# Side-chain changes in a nanobody against a bacterial protein

The target is a bacterial pyridoxamine 5'-phosphate oxidase N-terminal domain-containing protein.

Target sequence: MAPGWAWIEKELWCATYEATDKVAQLRKVPYAEYCFCNKDGLHVRIAGGCTISSDNADKLRLYEANAGLKDHIDDPALPEYVVIRLKPESIRLMNPPDLAYQNIKPE

Starting nanobody, numbered sequentially along the chain: QVQLVESGGGLVQPRGSLRLSCAASGFLSNYIAVSWYRQAPGKEREMVSTILTIDDGTNYSDSVKGRFTISRDNAKNTVYLHMNSLKPEDTAVYYCNALSPVDDPWGQGTQVTVSS

The predicted pose of the binder on its target:
Amino acid sequence: MAPGWAWIEKELWCATYEATDKVAQLRKVPYAEYCFCNKDGLHVRIAGGCTISSDNADKLRLYEANAGLKDHIDDPALPEYVVIRLKPESIRLMNPPDLAYQNIKPE
Amino acid sequence: QVQLVESGGGLVQPRGSLRLSCAASGFLSNYIAVSWYRQAPGKEREMVSTILTIDDGTNYSDSVKGRFTISRDNAKNTVYLHMNSLKPEDTAVYYCNALSPVDDPWGQGTQVTVSS
């Protein structure tokens, strides 16, 4: 998925499509982890429980919060467009040369 | 892409203090994390401290824990590094970085020199 995300109400919201393996897997086990990296090798992993929302209000909120979504989704009301809402339970950080992850406690 | 400008560096005596600022031209809430890095002459650039934009959670390298504090003023789109108990080993150019899924802009750096 192209980066169609935003922080909304202390949750990580990501755009996706209903008919994907990722969504099917999340409907069975509602937990995910995202990883973000910079060029110096910083890794930030954000993990937590997820919900999948087909609510048009949620879909519009994310669509408006991330202008890049307009390049991928023509109509935010399309039923195949859904939002993964992740509530952070674990945030971990790794900085080379130390390859051990450090826990950052979410508030 | 947001532009980052560091300031507040200078010459300081050992055991002294400085506050560095990283001012952003746009909203840092569009980034996941803001970090301070430093590079001393002849050494690889190393992470000093990171602050997360969601909850202001912080992380520090072992070499600065207890002496440095990172903080954020969201209204000013600015991240600070409060440096206390400075040592000659802290002499370096300090850089600010912001991380998102699409970019990771860097500032130009500000020199901190701790006289021996």

All structures and effects on binding here were computed, and none has been tested by experiment.

## Y31F

Predicted binding after Y31F remained comparable to that of the starting design. The binder's Tyr31, in CDR1, only grazed the target's Trp5 and Trp7, and phenylalanine did the same. The neighboring Ile32 picked up a contact with target Val44, but the tyrosine hydroxyl appeared to matter little. The starting design remained the running best.

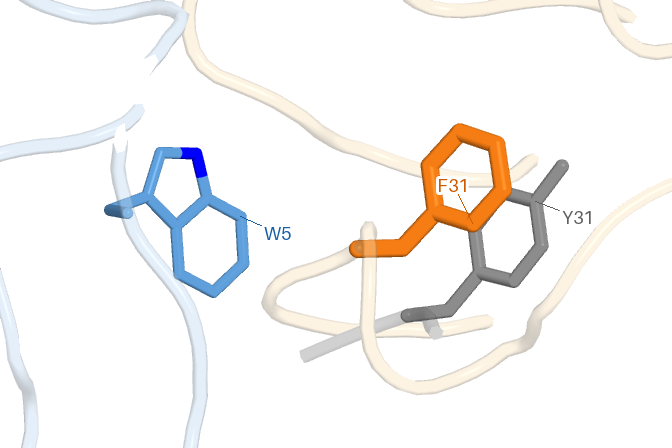
Y31F near target Trp5, with the old side chain in gray, the new one in orange and target residues in blue. Only one of the repeated predictions is pictured each time, with dashes for its possible hydrogen bonds; a bond that most other predictions lack is treated as absent in the text.

## L99F

The binder with L99F was a stronger predicted hit than the running best. In CDR3, Leu99 had rested against the target's strand residues Phe36, Asn38 and Leu42, along with Cys37. Phenylalanine kept Phe36 and Asn38 and traded the others for Val44. The binder's Pro101 and Val102 also settled against target Ala6.

A broad ring plausibly suited this largely nonpolar patch, although the binder also lost Ile32's packing on Trp5 and Phe36 and Tyr37's hydrogen bond to Asn38. L99F was carried forward.

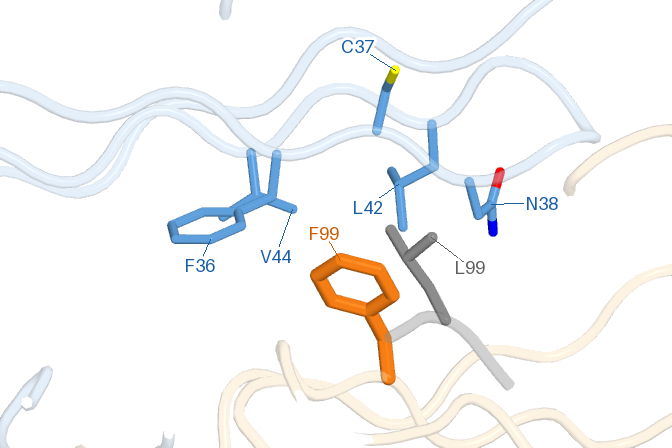
L99F beside target Phe36, Cys37, Asn38, Leu42 and Val44.

## N30E, A33I and L52F

Together, N30E, A33I and L52F improved predicted binding. In CDR1, Ala33 had made no lasting contact, whereas isoleucine reached the target's Leu93. In CDR2, Leu52 had touched target Ile91 and Ile104, and phenylalanine extended that coverage to Leu93 and Gln102. Glu30, like the asparagine before it, only brushed target Trp7.

The binder shifted, bringing its Ile32 onto target Ile91 and forming hydrogen bonds from the Tyr31 backbone to target Trp7 and from the Ile54 backbone to target Lys10. Fuller coverage of the hydrophobic strand surface was a likely benefit, though no single change could be credited. All three joined L99F in the running best.

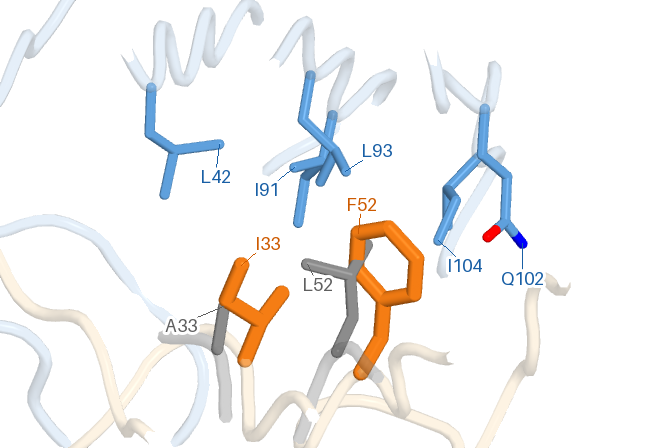
L52F and A33I with target Leu42, Ile91, Leu93, Gln102 and Ile104.

## I32L, F99L and D104T

Modeled binding after I32L, F99L and D104T deteriorated sharply. As the pose moved, the binder's Leu32 kept the target's Trp7 and Ile46 but exchanged Ile91 for Trp5 and Phe36. Leu99 touched target Cys37 instead of Leu42, and Ile33 left target Leu93.

In CDR3, Thr104 removed a negative charge near target Asp40, but merely packed against Asn38, where aspartate had made a hydrogen bond. Losing that bond or loosening the hold on Ile91 and Leu93 may have contributed. The changes were dropped.

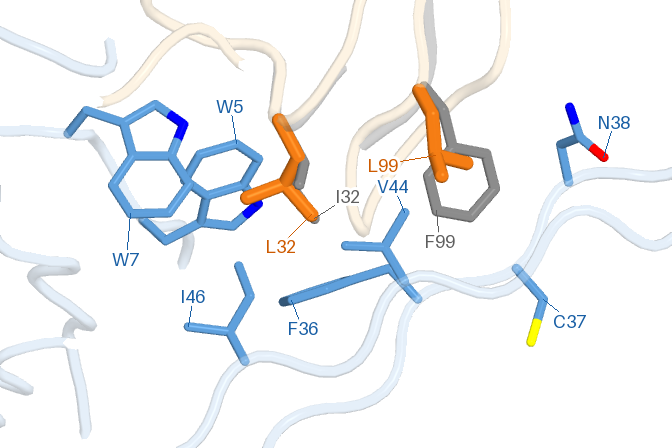
F99L and I32L with target Trp5, Trp7, Phe36, Cys37, Asn38, Val44 and Ile46, the old binder overlaid on the new pose.

## T53G, N59Q and V102E

With T53G, N59Q and V102E, the binder was a much weaker predicted hit than the running best. Its Glu102 gave up valine's contact with target Ala6 and hydrogen bonded to Asn66 and the Trp5 backbone. In CDR2, Gln59 packed on target Gln102, which asparagine had scarcely reached.

Position 53 had little contact as either threonine or glycine, but glycine's flexibility might have loosened CDR2. The binder's Tyr31 also lost its backbone bond to Trp7. The variant was set aside despite its new polar contacts.

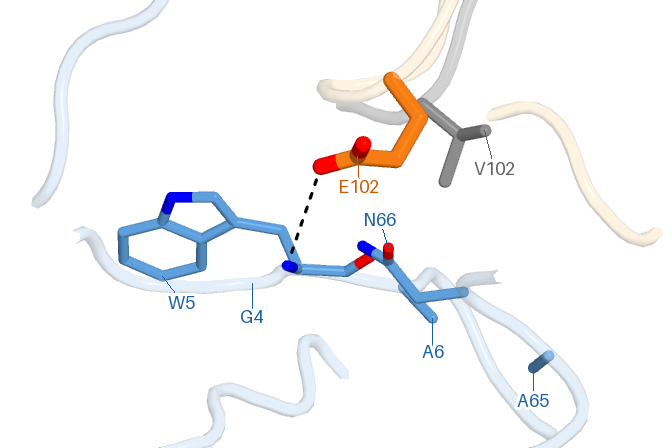
V102E among target Gly4, Trp5, Ala6, Ala65 and Asn66.

## F52N

F52N weakened predicted binding. The binder's Phe52 had spanned the target's Ile91, Leu93, Gln102 and Ile104, while asparagine held only Ile104. The pose shifted, and the backbone bonds to target Trp7 and Lys10 disappeared.

A small polar amide was probably a poor cover for these mostly aliphatic side chains, and a new bond from the binder's Asp55 to the target's Lys105 backbone did not make up for it. Phe52 stayed.

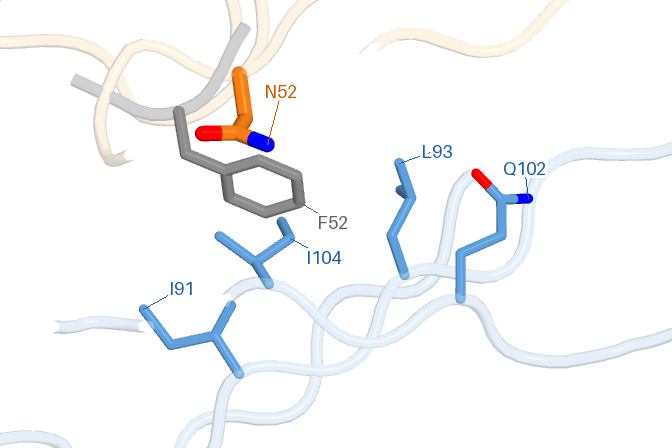
F52N facing target Ile91, Leu93, Gln102 and Ile104.

## S29M, T53G and V102E

Computed binding after S29M, T53G and V102E deteriorated greatly. Beforehand, the binder's Ser29 and Thr53 had skimmed target Trp7, and Val102 had packed on Ala6. The variant could not be placed reliably on the target, so there were no new contacts to interpret. It shared T53G and V102E with an earlier steep decline, casting suspicion on both without separating them, and it was discarded.

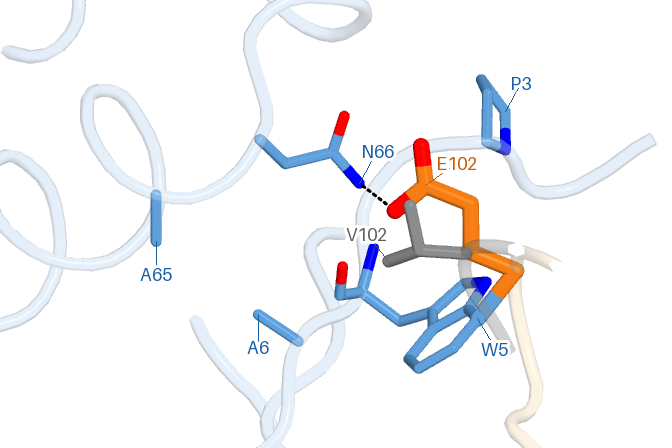
V102E with target Pro3, Trp5, Ala6, Ala65 and Asn66.

## T50S, G57N and V102E

The binder carrying T50S, G57N and V102E was a weaker modeled hit than the running best. In CDR2, Ser50 stayed at the fringe of target Leu93, as threonine had, while Asn57 reached Ile104, which glycine had not. Glu102 kept the contact with target Ala6 and added a hydrogen bond to the Trp7 backbone.

However, the binder's Tyr31 lost its own bond to Trp7, and Ile54 lost its bond to Lys10 and its packing on Pro88. The new contacts may have been worth less than those that disappeared. The running best stood.

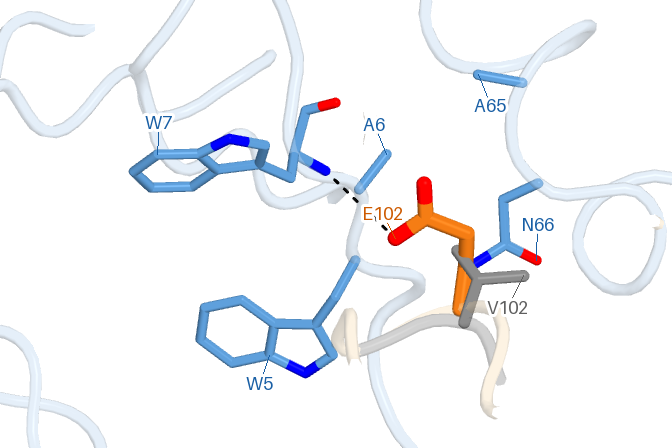
V102E alongside target Trp5, Ala6, Trp7, Ala65 and Asn66.

## T53G, G57N and N59Q

T53G, G57N and N59Q greatly weakened predicted binding. In a shifted pose, the binder's Asn57 packed on target Ile104, and Gln59 packed on Gln102 and bonded to the Asn103 backbone, where the original residues had made only glancing contact. Gly53 hardly touched the target, and Tyr31's bond to Trp7 was lost again.

Every variant containing T53G had fallen steeply, now even without V102E. Threonine might have supported the shape of CDR2, though it was never changed alone. None of these changes was kept.

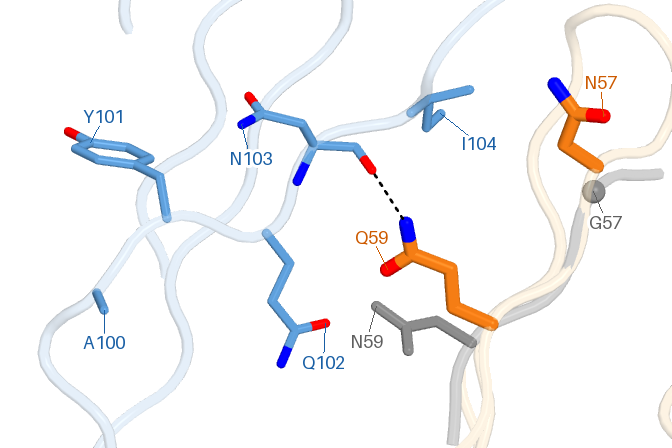
N59Q and G57N along target Ala100, Tyr101, Gln102, Asn103 and Ile104.

## F99L

Predicted binding after F99L alone remained comparable. Leucine kept the target's Phe36 and Asn38, and touched Cys37 in place of Leu42 and Val44. The pose adjusted, letting the binder's Ile33 cover Leu42 and Tyr37 bond to Asn38, while Tyr31's bond to Trp7 and Ile32's contact with Ile91 were lost.

Phenylalanine's earlier advantage therefore seemed to depend on the surrounding residues. The result also suggested that F99L alone did not explain the steep drop seen when it came with I32L and D104T. The running best kept Phe99.

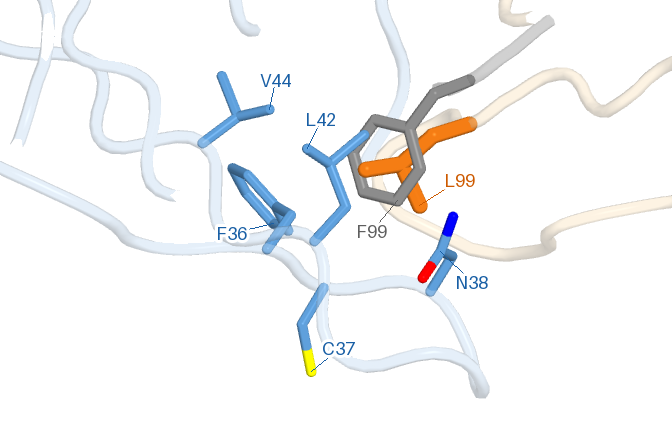
F99L beside target Phe36, Cys37, Asn38, Leu42 and Val44.

## F52V

With F52V, the binder was a far weaker predicted hit than the running best. Valine retained only the target's Ile104, giving up Ile91, Leu93 and Gln102, and the backbone bonds to Trp7 and Lys10 went too. Since valine is nonpolar, position 52 apparently needed reach as well as hydrophobicity. The contacts did not explain why it fared worse than asparagine. Phe52 was retained.

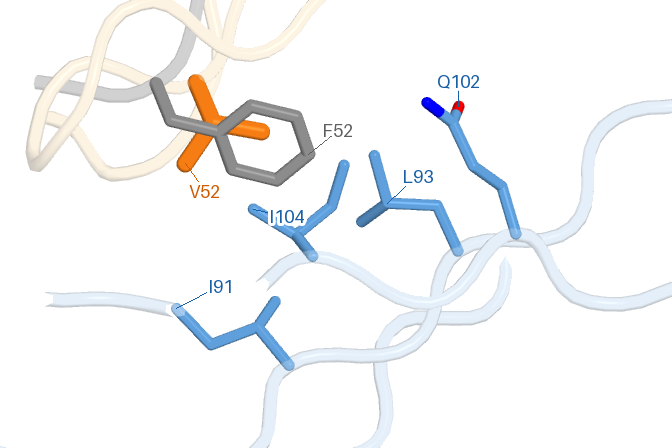
F52V facing target Ile91, Leu93, Gln102 and Ile104.

## I54M

I54M weakened modeled binding. The binder's Ile54, in CDR2, had packed against the target's Trp7, Lys10 and Pro88. Methionine kept Lys10, including the backbone bond, and Pro88, but swapped Trp7 for Ile104. Tyr31's bond to Trp7 also vanished. The compact, branched isoleucine may have fitted beside the tryptophan better than a flexible chain could, and it stayed in the design.

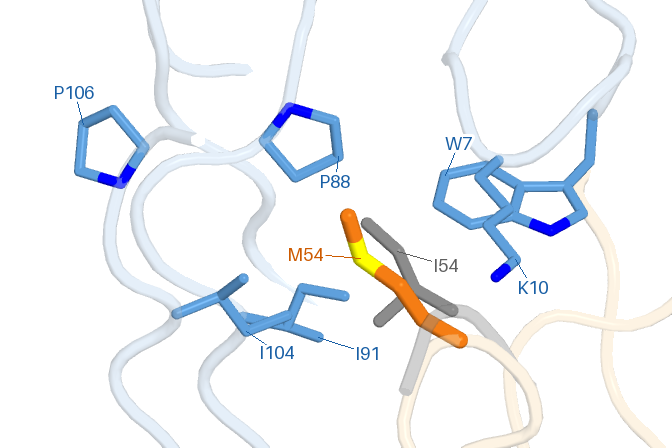
I54M with target Trp7, Lys10, Pro88, Ile91, Ile104 and Pro106.

## I54F, D55E and N59Y

Expected binding after I54F, D55E and N59Y deteriorated severely. The binder's Phe54 still touched target Trp7 and Lys10, but exchanged Pro88 for Ile91 and lost the backbone bond to Lys10. Glu55 was as peripheral as aspartate had been. Tyr59 reached beyond asparagine, packing on target Asn95 and Gln102 and bonding to Asp98.

The pose moved, and CDR1 lost its bond to Trp7 and its packing on Ile91 and Leu93. The bulky rings may have displaced a well-fitted arrangement. The variant was not adopted.

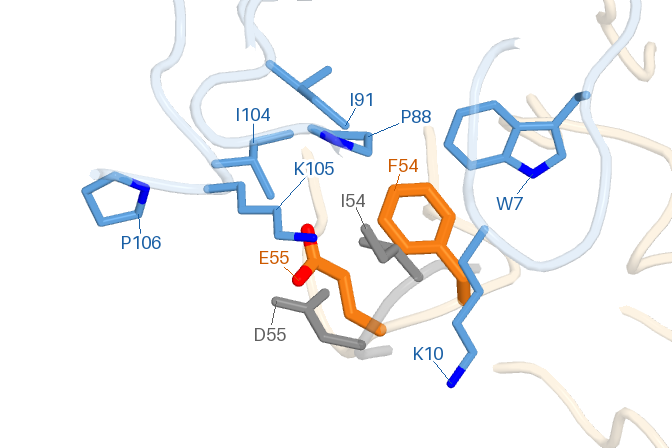
I54F and D55E with target Trp7, Lys10, Pro88, Ile91, Ile104, Lys105 and Pro106.

## I54N, F99Y and V102R

The binder with I54N, F99Y and V102R was a weaker computed hit than the running best. Asn54 preserved the backbone bond to target Lys10 but none of isoleucine's packing. Tyr99 kept phenylalanine's contacts except Val44. Arg102 left target Ala6 to touch Asn66 and bond to the backbone of Ala65, a helix residue.

All three added polarity where nonpolar side chains had packed, which could explain the decline, as could the binder's Ile33 leaving Leu93. The running best was unchanged.

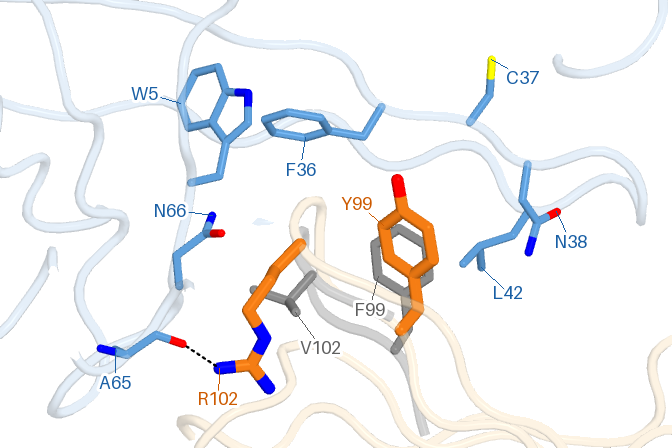
F99Y and V102R with target Trp5, Phe36, Cys37, Asn38, Leu42, Ala65 and Asn66.

## D55S

D55S weakened predicted binding. The binder's Asp55, in CDR2, had only skirted target Ile104, while serine packed on the loop residue Pro106. Elsewhere, the binder's Asn59 gained a bond to Gln102, but Ile32 and Ile33 lost the target's Ile91 and Leu93. Any cost therefore seemed indirect, since the local contacts did not account for it. Asp55 remained.

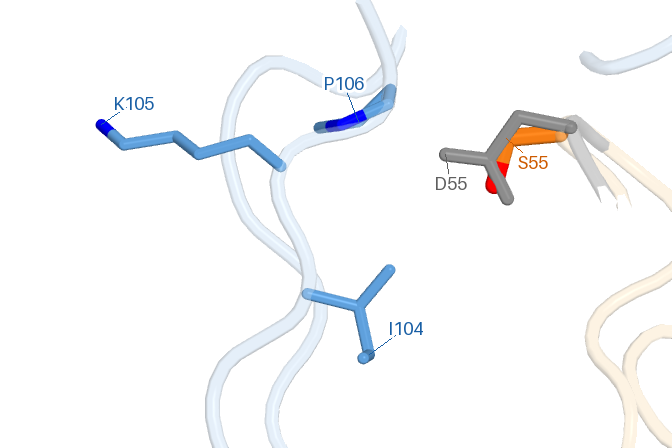
D55S near target Ile104, Lys105 and Pro106.

## S29E, I33A and F52L

Modeled binding after S29E, I33A and F52L deteriorated. The binder's Glu29 stayed marginal, like serine, brushing target Trp7 and Lys10. Restoring Ala33 removed that position's contact with Leu93, and Leu52 kept Ile91, Leu93 and Ile104 but fell short of Gln102. The binder's Ile32 also lost Ile91.

This supported the idea that the larger side chains at 33 and 52 helped, although S29E prevented a clean comparison. The changes were not kept.

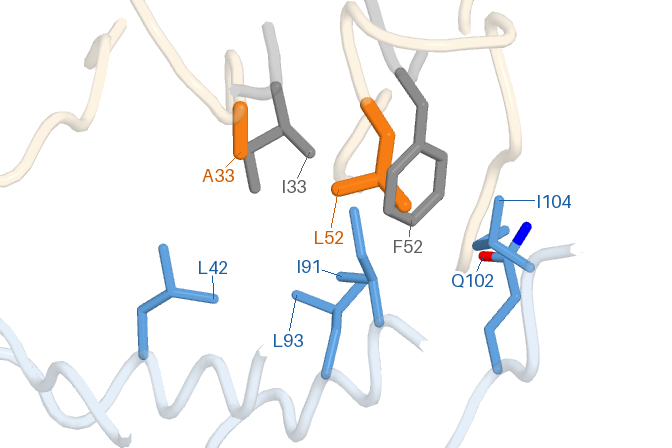
F52L and I33A with target Leu42, Ile91, Leu93, Gln102 and Ile104.

## N59L

The binder with N59L was predicted to be a hit comparable to the running best. Asn59 had barely reached the target's Ala100 and Gln102, whereas leucine packed on Leu93 and Gln102. The binder's Phe52 already covered both, so the extra packing may have been redundant. Asn59 stayed.

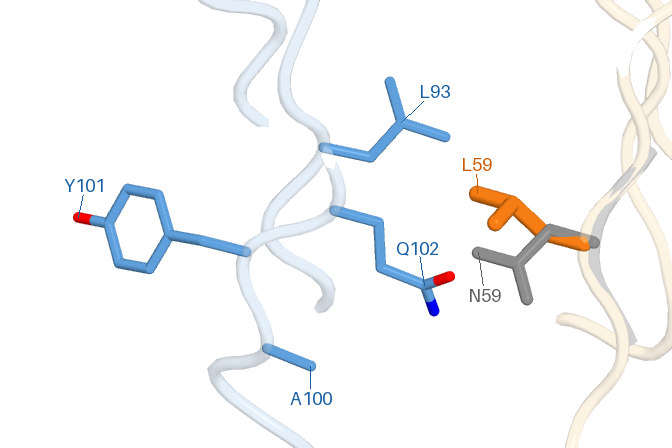
N59L near target Leu93, Ala100, Tyr101 and Gln102.

## The overall best and what this target wants

The overall best carried N30E, A33I, L52F and L99F. Its predicted binding was far better than that of the starting design, with moderate confidence in the modeled interface.

Final sequence: QVQLVESGGGLVQPRGSLRLSCAASGFLSEYIIVSWYRQAPGKEREMVSTIFTIDDGTNYSDSVKGRFTISRDNAKNTVYLHMNSLKPEDTAVYYCNAFSPVDDPWGQGTQVTVSS

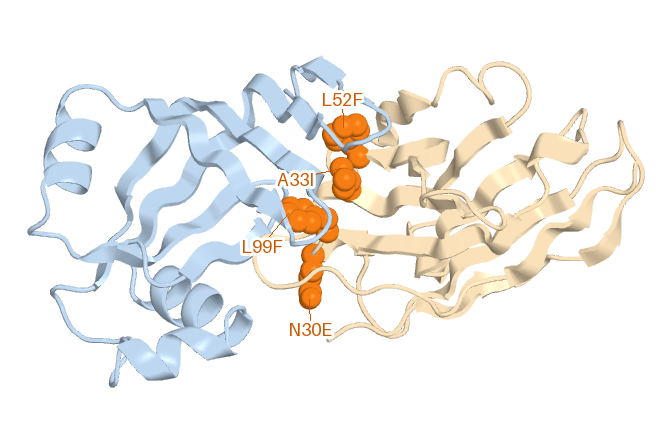
The whole final complex, with the target in pale blue, the binder in pale orange and side chains that differ from the start as orange spheres.

The predictions favored hydrophobic coverage of the target's strands. The clearest preference was at binder position 52, where a large nonpolar side chain, phenylalanine, spanned target Ile91, Leu93, Gln102 and Ile104. Around it, the favored design placed branched aliphatic residues: Ile32 against target Trp7, Ile46 and Ile91, Ile33 against Leu93, and Ile54 against Trp7, Lys10 and Pro88. At binder position 99, the patch around target Phe36 accepted phenylalanine or, once the other changes were present, leucine.

Polar contacts accompanied this packing. The binder's Tyr31 and Ile54 backbones bonded to target Trp7 and Lys10, its Asp104 bonded to Asn38, and its framework Arg45 formed a salt bridge with Asp40. Many weaker variants lost the Tyr31 bond, but so did a comparable one, so it was not decisive alone.

The predictions argued against small or polar residues at binder position 52, methionine at 54 and serine at 55. Glycine at 53, charged residues at 102, and phenylalanine or asparagine at 54 also looked unfavorable, though they were tried only in combinations. Extra contacts at the edge, as from positions 57 and 59, brought no predicted gain in any variant, so the models favored preserving the hydrophobic center over extending the rim.